A leucine in a surface loop stood at the centre of this site, with a tyrosine pair just along the chain. The target was the BRCT domain of the Pescadillo homolog from Nematostella vectensis, and the binder was an antibody Fv.

Target sequence: RLKNLFSECKVFLSREVPRETLVFMIRSFGGQVSWDVSTAIGATFAETDESITHQIVDRPSQGHQFLSRYYIQPQWVADSINQGKLLPVEEYFP

Starting Fv: VH: QVQLVQSGAEVKKPGASVKVSCKASGYNFKYLPTNWMRQAPGQGLEWMGWIVASFRQAKYADKFQGRVTFTLDTSISTAYMELSRLRSDDTAVYYCARLKLRSLELDYWGQGTLVTVSS VL: DVVMTQSPLSLPVTLGQPASISCRSSQSFDSKYLRNKFHWYLQKPGQSPQLLIYKASKRFSGVPDRFSGSGSGTDFTLKISRVEAEDVGVYYCMQALNEPFTFGQGTKLEIK

Structure prediction before any mutation:
Amino acid sequence: RLKNLFSECKVFLSREVPRETLVFMIRSFGGQVSWDVSTAIGATFAETDESITHQIVDRPSQGHQFLSRYYIQPQWVADSINQGKLLPVEEYFP
Amino acid sequence: QVQLVQSGAEVKKPGASVKVSCKASGYNFKYLPTNWMRQAPGQGLEWMGWIVASFRQAKYADKFQGRVTFTLDTSISTAYMELSRLRSDDTAVYYCARLKLRSLELDYWGQGTLVTVSS
Amino acid sequence: DVVMTQSPLSLPVTLGQPASISCRSSQSFDSKYLRNKFHWYLQKPGQSPQLLIYKASKRFSGVPDRFSGSGSGTDFTLKISRVEAEDVGVYYCMQALNEPFTFGQGTKLEIK
């Protein structure tokens, strides 16, 4: 079902991505989402949380990166909603 | 058609260094880590660490800290493991393997490279 | 370091009979995405290890359906419903919860 599209996703938003739009899209379709607590109120898990499944980035990552998640561009979220299914991540690697 | 092909067996003396290569084909080498494991004769598997081009990062198990270095040549899709100050207990078969992201399974392995350290 | 403990270490089995291998972890896999970091490998005589079961229960490509994996928490089981000659080798469990990634000691399966 589309309302559960992201039900298995725990998403961390990097600073450079459009946070409010992505939060709306991800939560509307059943996903968990957070960001760095220093950038806005309402964060619910930290970047160091090893259970994060996806991290949304706009460019190749800087600093330490986690193998237990995919680093992907914001378009993956919108395109997955438009197609009604989680799209393969490989096309969205920065 | 994913394939990892390692360099041939090596015989070394204590105190020397060895460099093992692992040539990858059939996938986008830049985005997936190459892991290194070893297996001493008659023993189990021991993880040594990983390297991945897209993260520009390598990670080493603490046991090998200061002695092992991983490098890459992405132009030929090849990973390298160099182990220095060899000891007799470094005698083992060394494996490279591809690590999948997220779940971190080692889905394709090289054929192994026997390194024998003897005086 | 997370310790993975397999039993039995030696498993002689009559051809065509079932086999069961246990793996216990010193740390718990308390959720689906943590359990997804538990894997089984088979090393046939003279060969490299090969992925057998990943994410605790999923068969890798080309693995016969007589192999199944299950478990949660600290306890995981690999089952072979009917052992065939090609199943001979050493079976390893592996955790990728924490670095260093660690393997069990291995279970050597033999036809008796």

All structures were predicted, and each outcome came from comparing computed interfaces, with nothing measured. Numbering is sequential along each chain. Binder residues carry HC (heavy chain) or LC (light chain), and unprefixed residues belong to the target.

At the start, HC Pro33, HC Trp50, HC Phe55, HC Leu101 and HC Leu104 surrounded that leucine, Leu67, while HC Arg102 hydrogen-bonded to it, backbone to backbone. Farther out, HC Tyr31 rested on Phe93 and LC Tyr33 on Ser51.

## Mutant 1

HC Leu101Trp ranked lower than the start, which remained the running best. The CDR-H3 leucine had lain against Leu67 and Tyr70. The mutant could not be placed reliably, so crowding by the larger ring is only a guess.

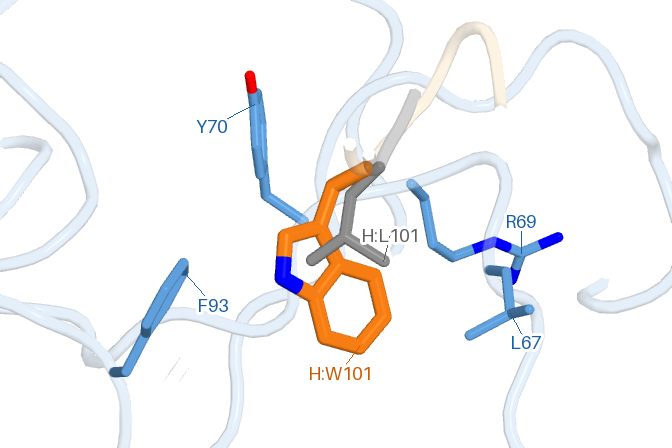
HC Leu101Trp, with the old side chain gray, the new one orange, and target Leu67, Arg69, Tyr70 and Phe93 blue. In every panel, a dashed line is a polar contact in that particular model; the description keeps to bonds found in a majority of the models.

## Mutant 2

With HC Val52Phe and HC Phe55Trp, the modelled interface improved greatly. The valine had lacked a steady partner, whereas its replacement reached Leu67. The tryptophan kept the old ring's contacts with Gln65, Leu67 and Tyr71 and added His64 and Phe66. Larger aromatics in CDR-H2 probably covered the loop more fully, though their shares could not be separated. Both were carried forward.

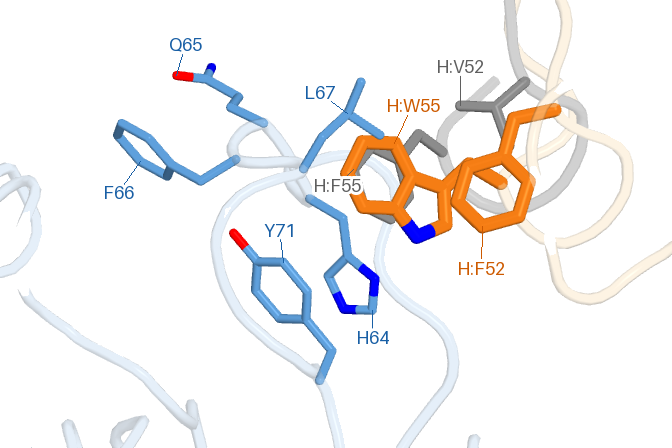
HC Val52Phe and HC Phe55Trp beside target His64, Gln65, Phe66, Leu67 and Tyr71.

## Mutant 3

The calculation favored HC Ser54Asn with LC Asn98Gln, and this became the running best. Neither original residue had held a steady contact. Afterwards HC Asn54 just grazed Phe93, LC Gln98 remained unengaged, and HC Trp55 lost His64. These contacts did not explain the gain.

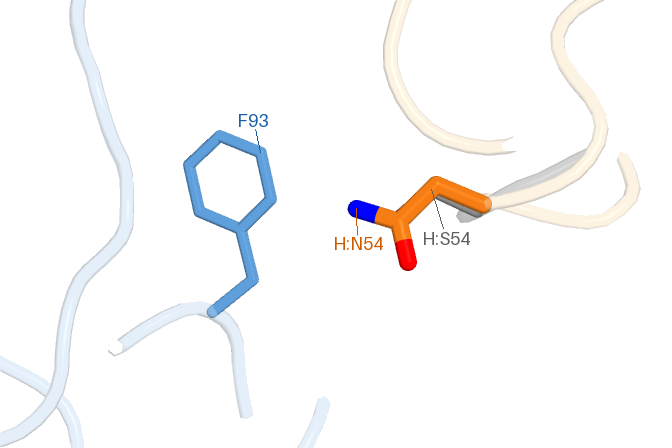
HC Ser54Asn with target Phe93.

## Mutant 4

HC Leu101Ala was expected to be a much weaker binder and was dropped. Alanine still touched Tyr70 but no longer reached Leu67, and neighbouring HC Arg102 lost its hydrogen bonds to the Leu67 and Ser68 backbones. Leucine seemed to have a size that both filled the space and positioned CDR-H3, unlike alanine or tryptophan.

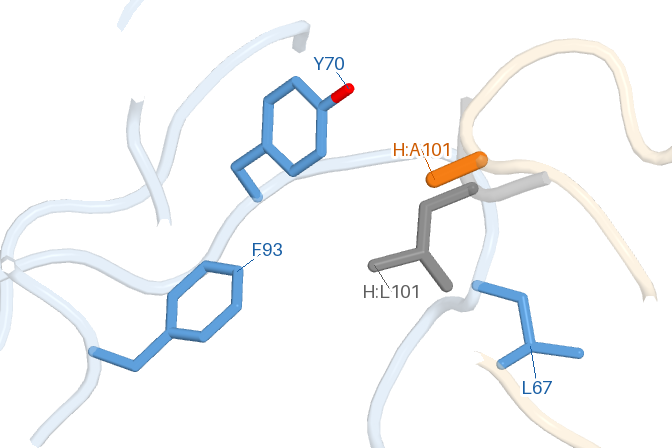
HC Leu101Ala with target Leu67, Tyr70 and Phe93.

## Mutant 5

HC Trp55Glu with LC Glu99Met ranked far below the running best. The new glutamate hydrogen-bonded to Ser61 and His64 but gave up the ring's packing on Gln65, Phe66, Leu67 and Tyr71. LC position 99 only brushed Leu67 either way. Polar bonds were apparently a poor exchange for broad aromatic cover, even with HC Pro33 settling against Leu67.

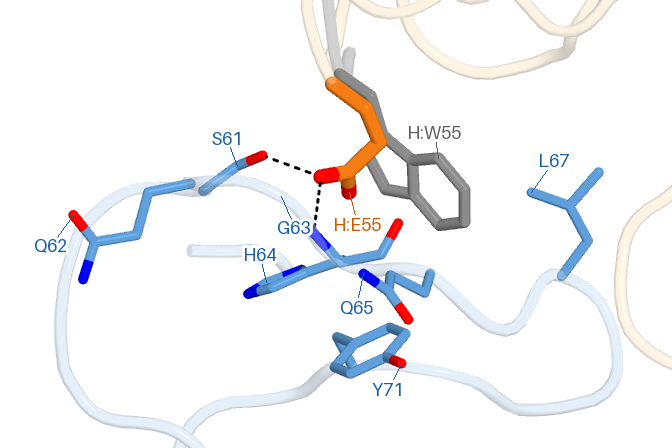
HC Trp55Glu with target Ser61 through Gln65, Leu67 and Tyr71.

## Mutant 6

After HC Tyr31Asn and LC Tyr33Arg, the modelled interface deteriorated. The asparagine kept Phe93 but lost Glu90. The arginine kept Ser51, lost Thr53 and lay against Lys10, bringing like charges together. Repulsion, reduced packing or both may have been responsible.

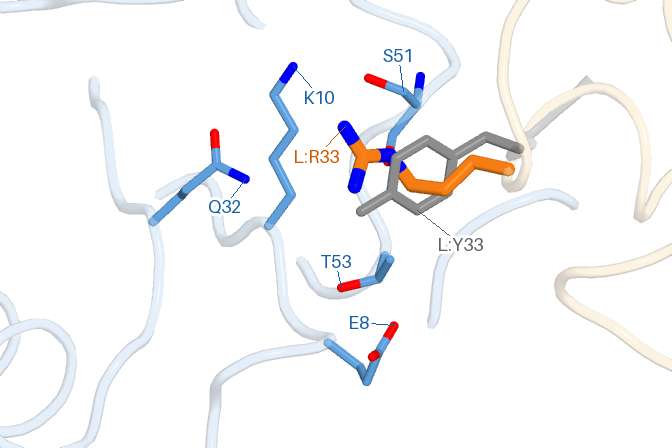
LC Tyr33Arg among target Glu8, Lys10, Gln32, Ser51 and Thr53.

## Mutant 7

HC Leu104Phe with LC Tyr33Asp was disfavored by the calculation. The phenylalanine retained Leu67 and added Ser68, and HC Pro33 closed on Leu67. The short aspartate, however, scarcely reached Ser51, where tyrosine had covered both Ser51 and Thr53. That loss looked the likelier cause, although it was not isolated.

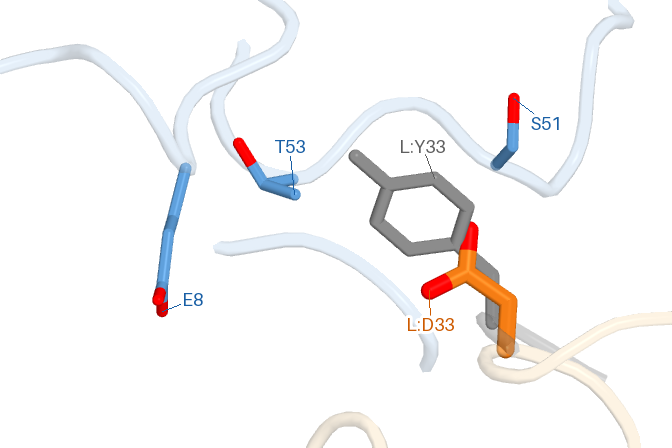
LC Tyr33Asp with target Glu8, Ser51 and Thr53.

## Mutant 8

Combining HC Trp55Phe with LC Tyr33Phe gave a predicted weaker binder. The smaller HC ring met the same residues as tryptophan, presumably over less area. The LC ring, lacking its hydroxyl, kept Ser51 but lost Thr53. Simply keeping both positions aromatic was not enough.

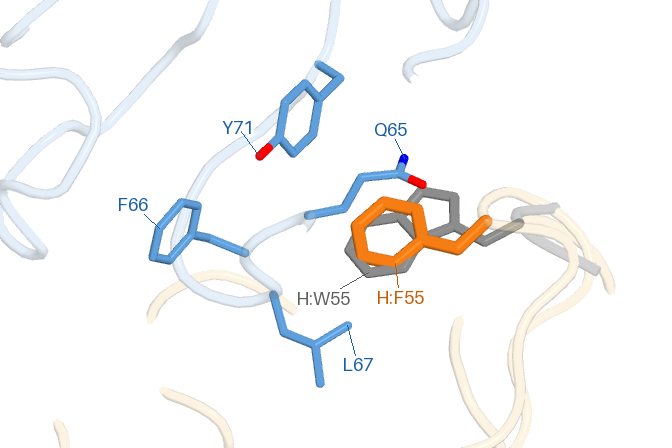
HC Trp55Phe against target Gln65, Phe66, Leu67 and Tyr71.

## Mutant 9

The modelled interface deteriorated sharply with HC Arg102Pro and LC Lys58Asn. Arginine had lain along Thr53, Arg69 and Tyr70 and bonded to the Leu67 and Ser68 backbones. Proline touched Ser68 and Tyr70 but made neither bond, plausibly because it has no amide hydrogen and constrains the loop.

LC position 58 had no steady partner before or after. HC Leu101 gained a backbone hydrogen bond to Tyr70, and LC Tyr33 reached Lys10 and Gln32, but these did not compensate.

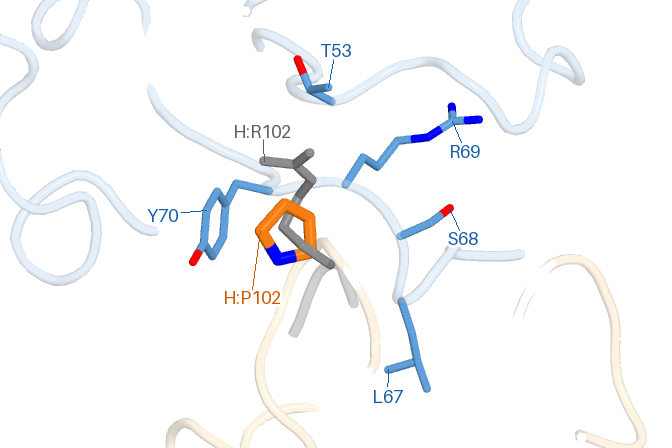
HC Arg102Pro with target Thr53 and Leu67 through Tyr70.

## Mutant 10

LC Asn36Asp ranked higher and became the running best. Neither side chain held a contact with the target, so the effect was probably indirect, perhaps through the shape of CDR-L1. Nearby LC Tyr33 gained packing against Lys10 and a hydrogen bond to Gln32. HC Arg102 let go of Arg69 and its bond to the Ser68 backbone, but kept the bond to Leu67.

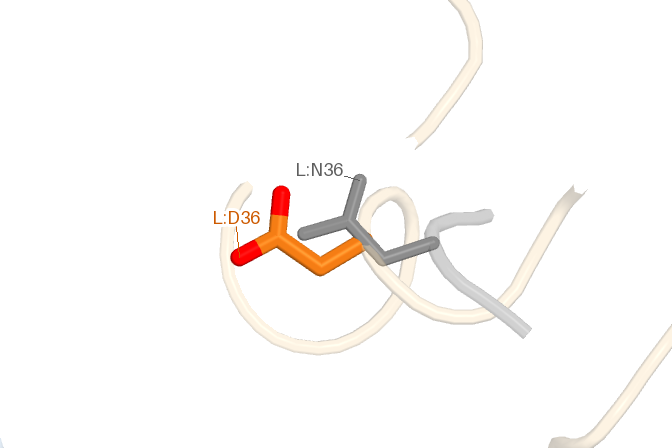
LC Asn36Asp, with no target residue near enough to draw.

## Mutant 11

LC Leu97Val with LC Glu99Asp left the ranking essentially unchanged and was not kept. Valine skimmed Glu50 as leucine had, and aspartate lost a glancing contact with Leu67. Elsewhere, HC Arg102 and LC Tyr33 traded some contacts for others. Both edited positions seemed peripheral enough to tolerate conservative changes.

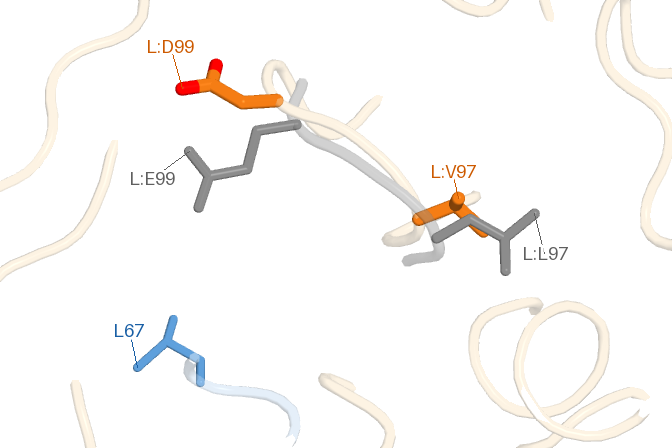
LC Leu97Val and LC Glu99Asp with target Leu67.

## Mutant 12

The calculation strongly disfavored HC Pro33Lys with LC Leu97Lys. In the running best, the proline had lightly touched Leu67 and the leucine Glu50. The mutant had no dependable binding geometry. A long, charged side chain may have disrupted the hydrophobic cluster around Leu67, but no contacts were available to confirm this.

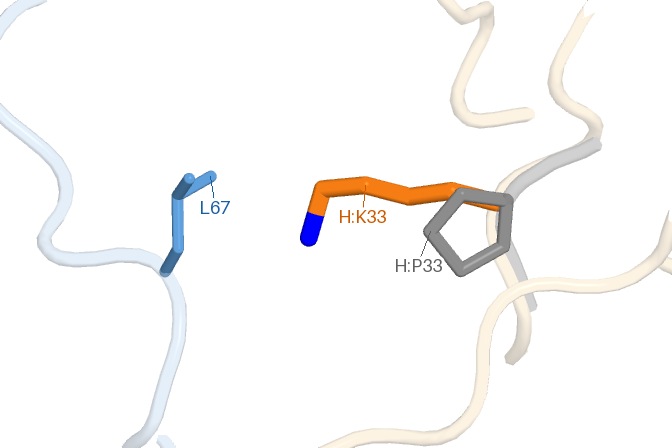
HC Pro33Lys with target Leu67.

## Mutant 13

HC Trp55Asp with LC Glu99Leu was predicted to bind far more weakly. The edits replaced a broadly packed ring and a glutamate at the fringe of Leu67, and the resulting pose was too uncertain to interpret. The outcome echoed mutant 5, suggesting that an acid suited HC position 55 poorly, although both mutants also changed LC Glu99.

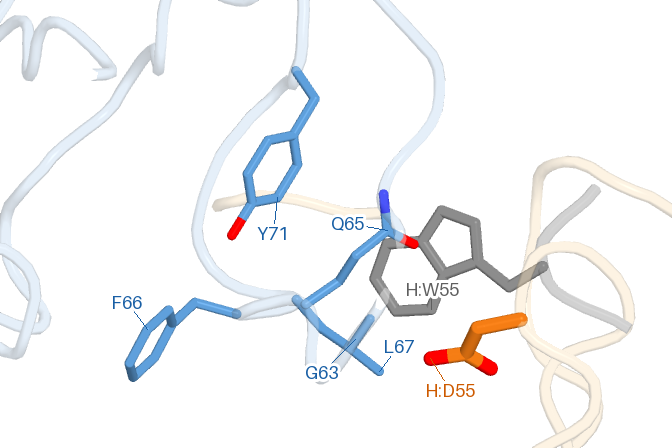
HC Trp55Asp with target Gly63, Gln65, Phe66, Leu67 and Tyr71.

## Mutant 14

HC Trp55Phe, now paired with LC Lys32Pro, ranked lower. Phenylalanine again kept the tryptophan's partners, while proline gave up the lysine's packing and salt bridge with Glu8. HC Pro33 gained packing against Leu67. Either the smaller ring or the missing charge pair could have accounted for the decline.

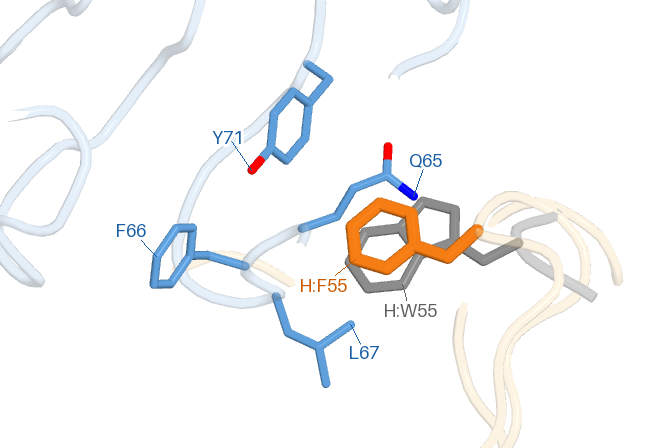
HC Trp55Phe beside target Gln65, Phe66, Leu67 and Tyr71.

## Mutant 15

With HC Leu99Ile and HC Arg102Gln, the modelled interface deteriorated. Isoleucine lost a marginal touch on Leu67. Glutamine preserved the arginine's packing and its backbone bond to Leu67, and added a hydrogen bond to the Thr53 backbone. HC Pro33 and LC Leu34 also gained packing, so the contacts offered no clear explanation.

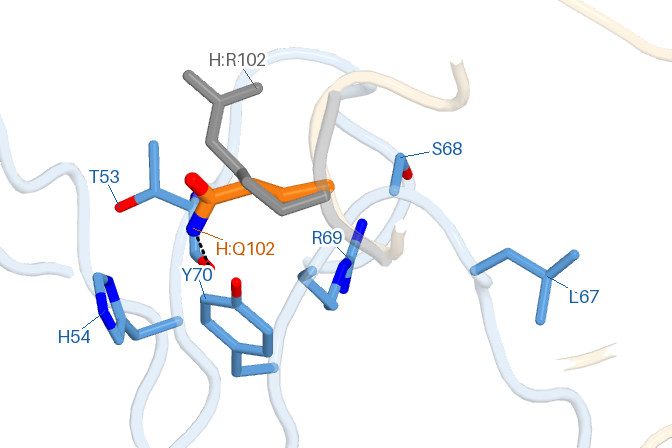
HC Arg102Gln with target Thr53, His54 and Leu67 through Tyr70.

## The overall best

Mutant 10 finished as the best design, ranking far above the start with a confidently predicted interface. It carried HC Val52Phe, HC Ser54Asn, HC Phe55Trp, LC Asn36Asp and LC Asn98Gln.

Final Fv: VH: QVQLVQSGAEVKKPGASVKVSCKASGYNFKYLPTNWMRQAPGQGLEWMGWIFANWRQAKYADKFQGRVTFTLDTSISTAYMELSRLRSDDTAVYYCARLKLRSLELDYWGQGTLVTVSS VL: DVVMTQSPLSLPVTLGQPASISCRSSQSFDSKYLRDKFHWYLQKPGQSPQLLIYKASKRFSGVPDRFSGSGSGTDFTLKISRVEAEDVGVYYCMQALQEPFTFGQGTKLEIK

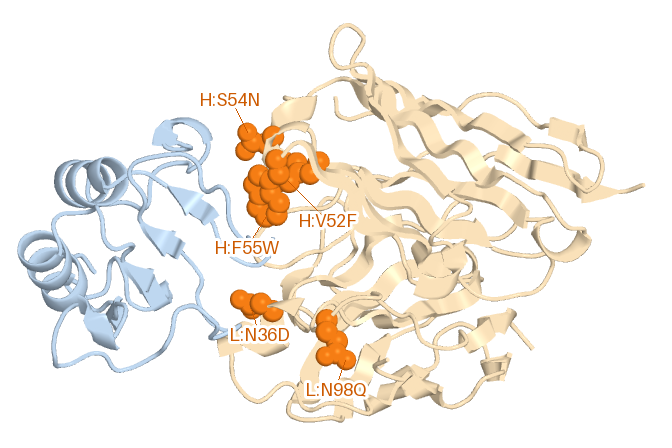
The final complex, with the target pale blue, the binder pale orange and side chains that differ from the start as orange spheres.

## What this target wants

The predictions favored a hydrophobic collar around Leu67, built from aromatic HC Trp50, HC Phe52 and HC Trp55 and aliphatic HC Leu101 and HC Leu104. Beside it, they favored HC Arg102, lying against Thr53, Ser68 and Tyr70 with its backbone bonded to Leu67.

At the rim, the preferred design placed HC Tyr31 on Glu90 and Phe93, and LC Tyr33 across Lys10, Ser51 and Thr53 with a hydrogen bond to Gln32. LC Lys32 paired with Glu8, LC Leu34 and LC Lys37 engaged Glu50, and LC Asp36 appeared to help indirectly.

The calculation disfavored a much smaller or larger residue at HC position 101. On the less direct evidence of paired edits, it also argued against acids or a smaller ring at HC position 55, proline or glutamine at HC position 102, lysine at HC position 33, and either charge in place of LC Tyr33.